User: How does this minibinder sit on its target, the mRNA interferase RelE/StbE from Hyphomicrobiales?

Starting design: SEDEQLRIQRIAMSFFYFEERVRKLEARAGPEGREVFRAILREAERLLQLFLANRKNPRRRRRVEAEMIAFMARHEEFLEREERRQ

Target: MKTVTYTSAALADLAKHRNRAAKIMDKVERYAADGLGNVKQLTGSPAKRLRVGDFRVIFEETATTITVSRIAPRGGIYD

Backbone model:
């Protein structure tokens, strides 16, 4: 299972959408554990996005870690 | 520092899961029970706003984090009891 970290910006994003935070965190943990989820790599970037309902989780991934940098509603710059 | 960020992350994640527990209890509560959970959620919102407002001041942020931990601890027995009720 990969270690999941959230940046300060990502934690602030979770707080902004706190009614969805538990579901978002659960889906990130599921992806970290078994690689399951709606994931695409962002064009021209090492970052990936995981779709969780109406939200996109922006992250970078190594063999052992996942670092979440932003969490945004759909329809933003991370579509 | 990485250790500091992991501590902050752990506290914040615990707080988000704590709020979810309270929201679930509120959703199944009867009219007279529901207000207790709403009061808990209002205080949780206040603490989270203080956490965000003080994120750039480490000393103040740690004070708010301590309050968040104490708040969750104060309600733990009550939440566990309510989660077991039918």
């Amino acid at each position: 299972m990969k270690t999941v970290t959230y940046t300060s910006a990502a934690l602030a994003d979770l707080a902004k959408h706190r009614n969805r935070a538990a579901k978002i965190m659960d889906k990130v943990e599921r992806y970290a554990a078994d690689g399951l989820g709606n994931v695409k790599q962002l064009t021209g970037s090492p970052a990936k996005r995981l779709r969780v309902g109406d939200f996109r989780v922006i992250f970078e991934e190594t063999a052992t870690t996942i670092t979440v940098s932003r969490i945004a509603p759909r329809g933003g710059i991370y579509d | 520092s990485e250790d500091e960020q992991l501590r902050i992350q752990r506290i914040a994640m615990s707080f988000f899961y704590f709020e979810e527990r309270v929201r679930k209890l509120e959703a199944r509560a009867g009219p007279e029970g529901r207000e207790v959970f709403r009061a808990i959620l209002r205080e949780a919102e206040r603490l989270l706003q203080l956490f965000l407002a003080n994120r750039k001041n480490p000393r103040r942020r740690r004070r708010v984090e301590a309050e968040m931990i104490a708040f969750m601890a104060r309600h733990e027995e009550f939440l566990e009891r309510e989660e077991r009720r039918q």

Model: The 86-residue binder leans mainly on its first helix. Its Q5 and Q9 hydrogen-bond to the backbone of a target strand, while M13, F16 and Y17 gather around target M25. Binder E19, along with E45 on helix 2, forms salt bridges with target R18. All structures and binding outcomes here are computed, not measured.

User: What does the first trial, F16I with Y17V, do?

Model: It is predicted to bind far worse. Binder F16 covers target L14, A15, R18, A21 and M25, while Y17 lies against A22 and M25 and hydrogen-bonds to D26. The variant cannot be placed reliably. Smaller, beta-branched residues probably leave this patch uncovered, and they suit a helix less well.

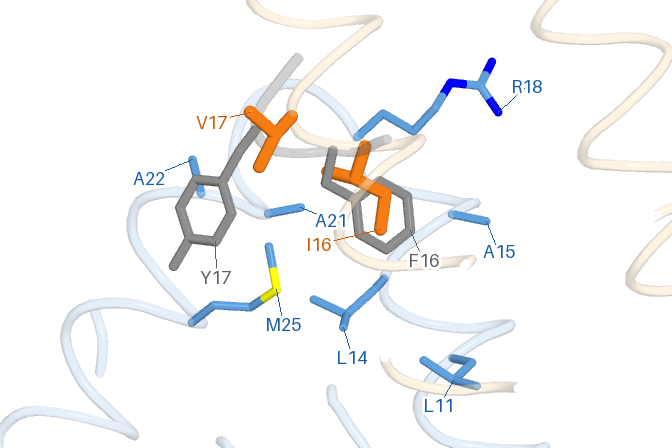
F16I and Y17V, with old side chains gray, new ones orange, and target residues including L14, A21 and M25 blue. Here and below, any dashes link polar atoms that lie close in one sampled model; the text goes by what most predictions agree on, which may be fewer bonds.

User: What about A12R, E20D and L52Y?

Model: This combination is also predicted to bind far worse, with no dependable pose. Originally, binder A12 rests on target L11, E20 on target A22, and L52 on target A12 and A15. Arginine may crowd a nonpolar spot, but the three effects are not separated.

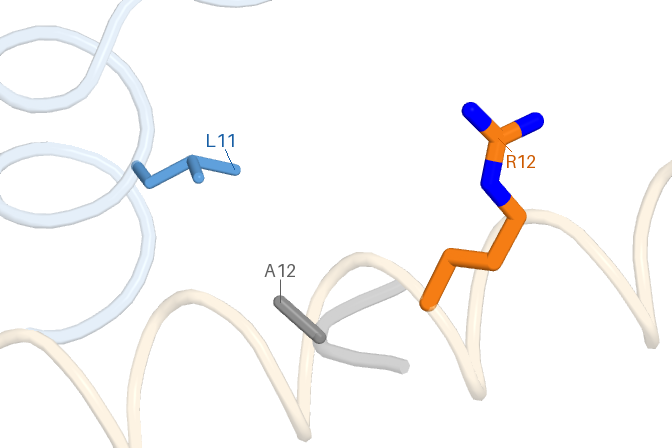
A12R beside target L11.

User: And Q9Y alone?

Model: The design is predicted to bind much worse. Binder Q9 hydrogen-bonds to the backbone of target V4 and Y6 and nestles against T5 and Y6. No convincing complex emerges with tyrosine, plausibly because it cannot reproduce the amide's paired donor and acceptor.

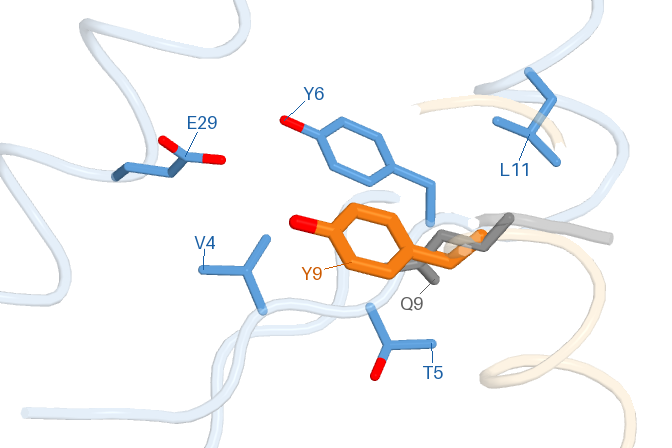
Q9Y with target V4, T5, Y6 and L11.

User: How do Q9W, Y17W and R23K fare?

Model: That variant is predicted to bind far worse, and its placement is uncertain. It gives up the Q9 amide, the Y17 hydroxyl, and the arginine that hydrogen-bonds to target N19 and the R18 backbone. Any of these losses could matter.

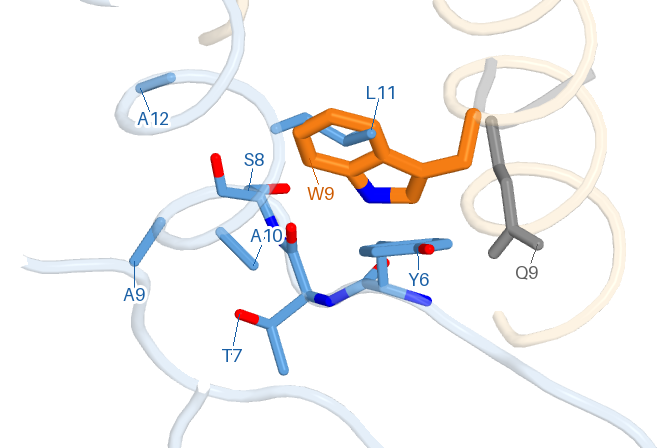
Q9W overlaid on the earlier design's pose, near target Y6, T7 and L11.

User: What happens with I8V?

Model: It is predicted to bind better and becomes the running best. Both isoleucine and valine at this helix 1 position only graze target L11. Elsewhere, binder Q5 loses its hydrogen bond to target S8, and F16 its contact with target R18. The contacts do not explain the gain.

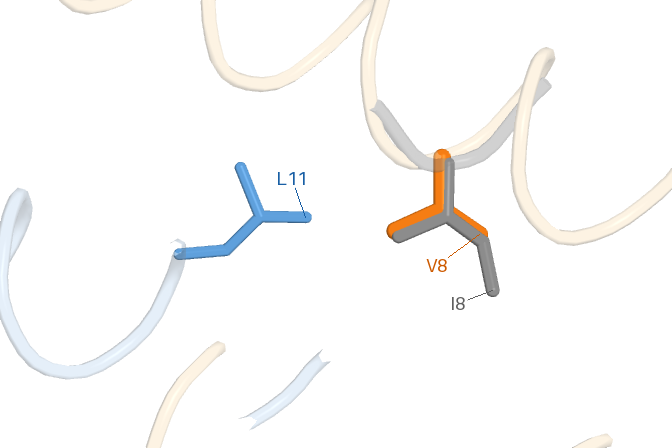
I8V beside target L11.

User: With V8 carried forward, what do Q9M and L52W do?

Model: The result is predicted to bind far worse and has no settled pose. Methionine approximates glutamine's size but lacks its amide, while tryptophan may be too bulky against target A12 and A15. Either substitution could be responsible.

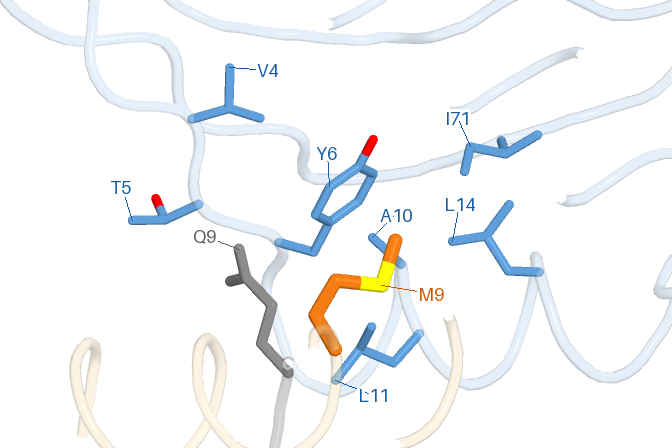
Q9M overlaid on the earlier design's pose, near target V4, T5 and Y6.

User: How about Y17V with E19D?

Model: With both, the binder is predicted to bind much worse. No reliable new contacts can be read, but valine cannot supply tyrosine's hydrogen bond to target D26, and aspartate may be too short for the salt bridge to target R18.

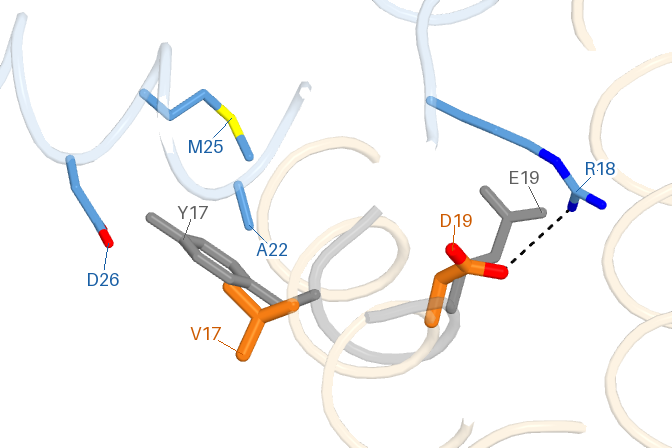
Y17V and E19D with target R18, A22, M25 and D26.

User: What does L48K do on helix 2?

Model: The lysine variant is predicted to bind far worse. Binder L48 lies against target R18, so a positive charge here may repel that arginine while removing a nonpolar contact. Without a trustworthy pose, this remains an inference.

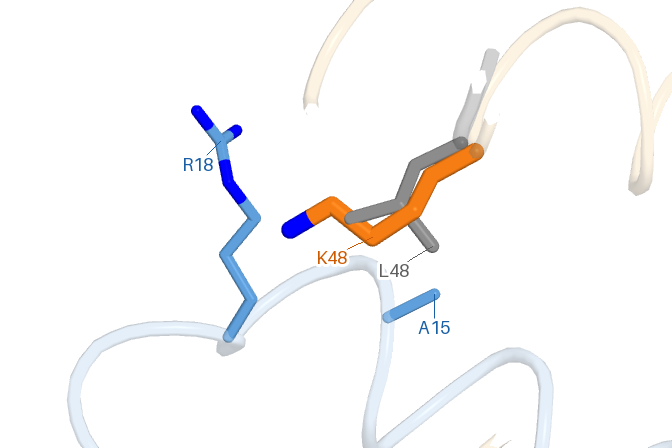
L48K overlaid on the earlier design's pose, beside target A15 and R18.

User: And Q5H, Y17R and E19Q together?

Model: This design is predicted to bind far worse. Binder H5 keeps the backbone hydrogen bond to target Y6 and adds contact with T7. Binder R17 stays on target M25 and forms salt bridges with D26 and E29, but leaves A22. Binder Q19 merely brushes target R18, losing that salt bridge. The new charge pairs apparently fail to offset what is lost.

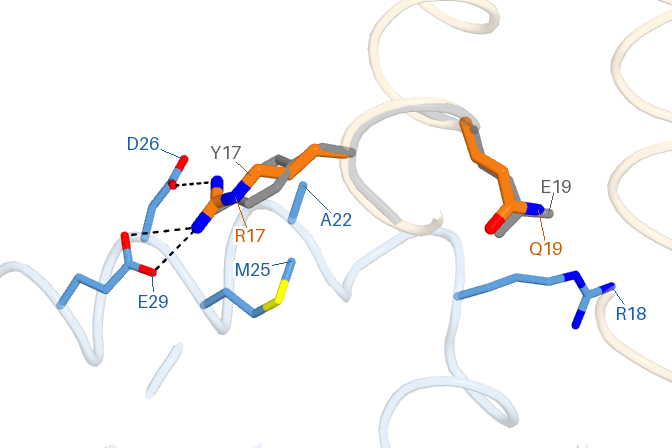
Y17R and E19Q with target R18, M25, D26 and E29.

User: What comes of Q5N, Y17K and E20Q?

Model: The trio is predicted to bind much worse, with no clear docking position. Asparagine may not reach the backbone of target Y6, and lysine has no ring to lay over target A22 and M25. The effect of E20Q, also beside target A22, is unresolved.

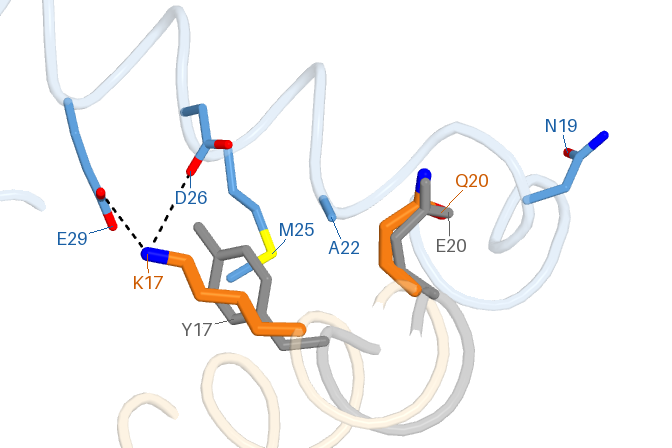
Y17K and E20Q with target N19, A22, M25 and D26.

User: What about F16L and Y17F?

Model: This pair is predicted to bind far worse, and the pose is indeterminate. Leucine offers less surface to the patch around target L14 and A21, and phenylalanine lacks the hydroxyl for target D26. Hydrophobic character alone seems insufficient across these two positions.

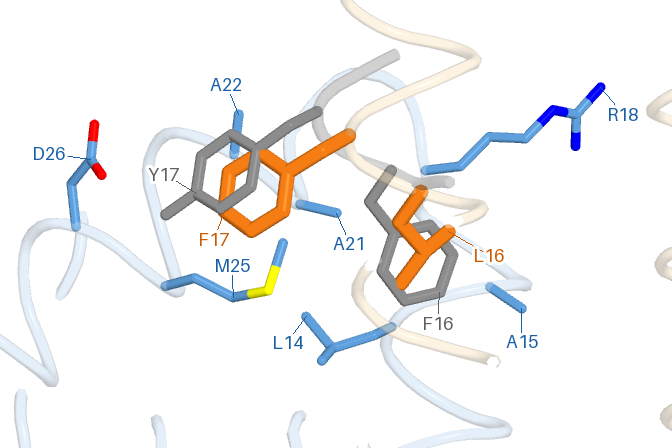
F16L and Y17F with target L14, A21, M25 and D26.

User: How does the binder respond to Q9D, R23Q and R55E?

Model: It is predicted to bind far worse and cannot be positioned with confidence. Aspartate's charged side chain cannot donate a hydrogen bond to the target strand. Binder R23's bonds to target R18 and N19, and loop residue R55's contact with target A12, may suffer too.

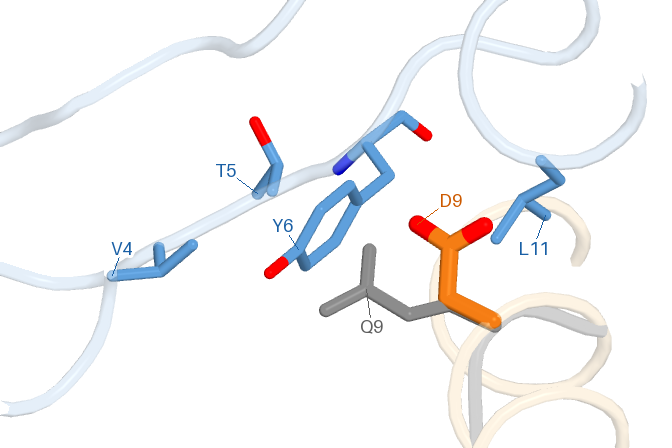
Q9D overlaid on the earlier design's pose, near target V4, T5 and Y6.

User: And Q5F, Q9W and F51W?

Model: The variant is predicted to bind much worse, with no credible arrangement. Rings replace both binder amides facing the target strand, probably disrupting the backbone hydrogen bonds. Binder F51, on helix 2, has no consistent target contact to lose.

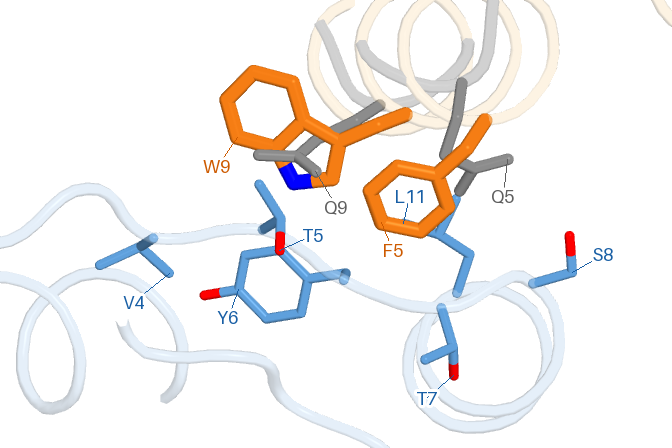
Q9W and Q5F with target V4, Y6, T7 and S8.

User: What do Q5H and E20D give?

Model: They give a design that is predicted to bind better, the new running best. Binder H5 preserves the bond to the target Y6 backbone and also rests on T7, while D20 stays against target A22. Binder F16 regains target R18, though R23 loses its hydrogen bond to target N19. Histidine's added contact may help, but neither substitution is isolated. Both appear in earlier unfavorable combinations, suggesting their partners there are the problem.

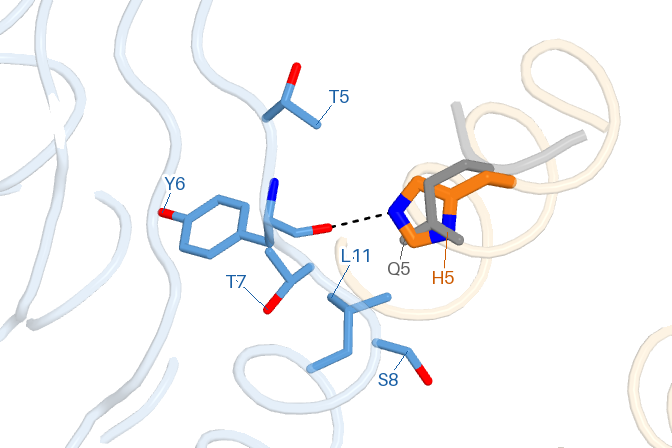
Q5H with target Y6, T7 and S8.

User: With H5, V8 and D20 in place, what does Q9F do?

Model: It is predicted to bind far worse, leaving the complex poorly defined. Binder Q9 now also touches target L11, which might suit a ring, but phenylalanine's side chain cannot hydrogen-bond to the backbone of target V4 and Y6.

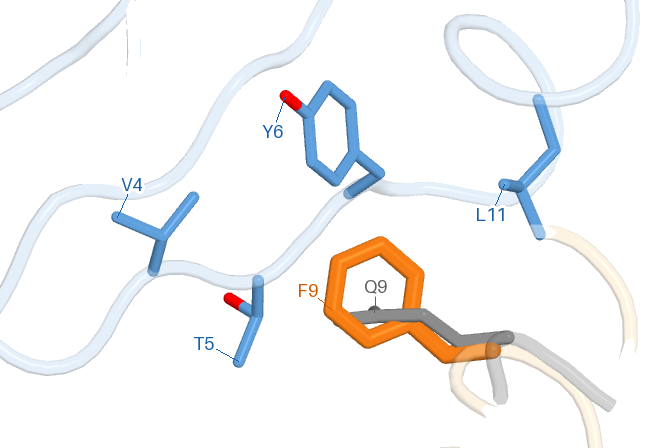
Q9F with target V4, T5, Y6 and L11.

User: How about Q9T, Y17W and D20Q?

Model: This set is predicted to bind much worse, again without a reliable pose. Threonine is polar but probably too short to bridge target V4 and Y6. The other substitutions add bulk near target A22 and may contribute.

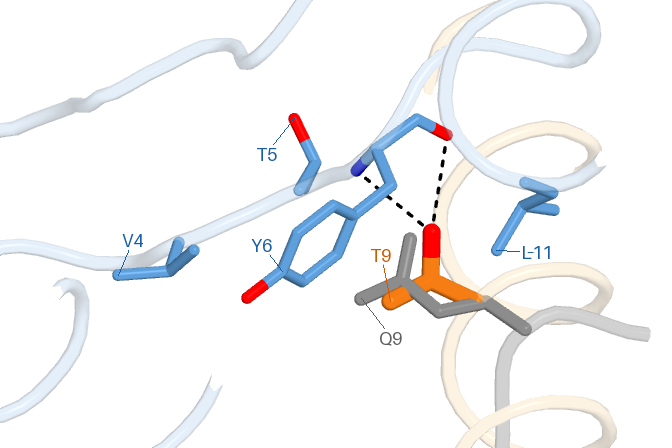
Q9T with target V4, T5, Y6 and L11.

User: And L52Y by itself?

Model: The design is predicted to bind worse, though the drop is not severe. Binder L52 touches target A12 and A15, whereas tyrosine keeps only A15. Binder H5 gains contact with target S8, but leucine seems the closer fit for those alanines.

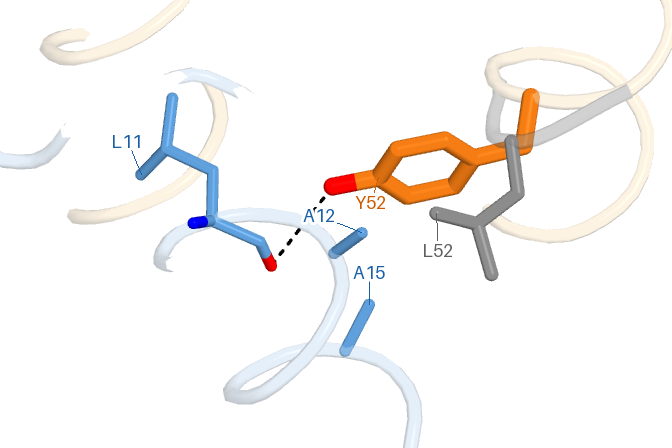
L52Y with target L11, A12 and A15.

User: What happens with F15M, P58R and M72E?

Model: This variant is predicted to bind better and becomes the running best. Binder position 15 on helix 1 and positions 58 and 72 on helix 3 make no lasting target contact before or after. Binder R55 picks up target S8, while L52 leaves target A15. An indirect effect on the fold is possible, but the contacts establish no cause.

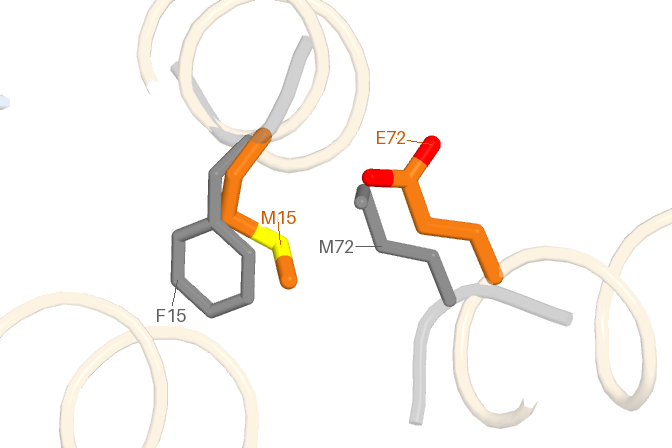
F15M and M72E, with no target residue close enough to draw.

User: Which design is best overall?

Model: The one carrying Q5H, I8V, F15M, E20D, P58R and M72E. It is predicted to bind far better than the start, with a confidently modelled interface.

Final design: SEDEHLRVQRIAMSMFYFEDRVRKLEARAGPEGREVFRAILREAERLLQLFLANRKNRRRRRRVEAEMIAFEARHEEFLEREERRQ

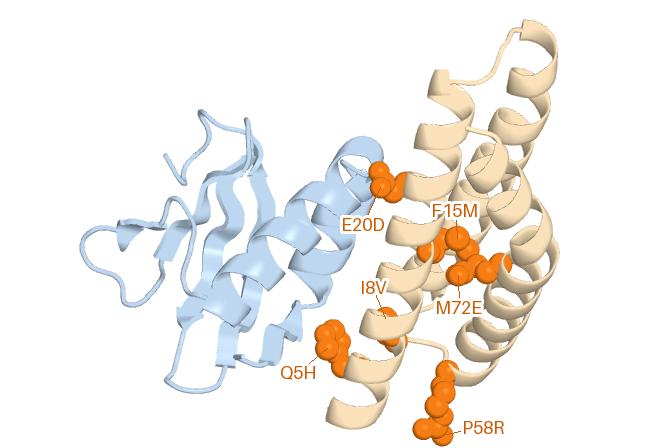
The whole final complex, with the target pale blue, the binder pale orange and the substituted side chains as orange spheres.

User: What does this target want from a binder?

Model: The predictions favor a helix that hydrogen-bonds to the target's strand and covers the neighboring nonpolar patch. Glutamine at binder position 9 has the clearest support: it bonds to the backbone of target V4 and Y6, and every variant replacing it fares far worse, although only tyrosine and phenylalanine are tested alone. Position 5 accepts glutamine or histidine, both bonding to target Y6.

Binder M13, F16 and Y17 cover the area around target M25, with the tyrosine hydroxyl reaching D26. The predictions favor keeping both rings, though neither is changed alone and M13 is untested. Binder D20 suffices against target A22, while R23 and R55 meet target N19 and S8. Around target R18, the favored design retains the binder's acidic E19 and E45 and nonpolar L48.

The predictions argue against losing the position 9 amide, placing lysine at 48, or enlarging L52 to tyrosine. The gains come from substitutions at the interface's edge or away from it, with the central side chains left intact.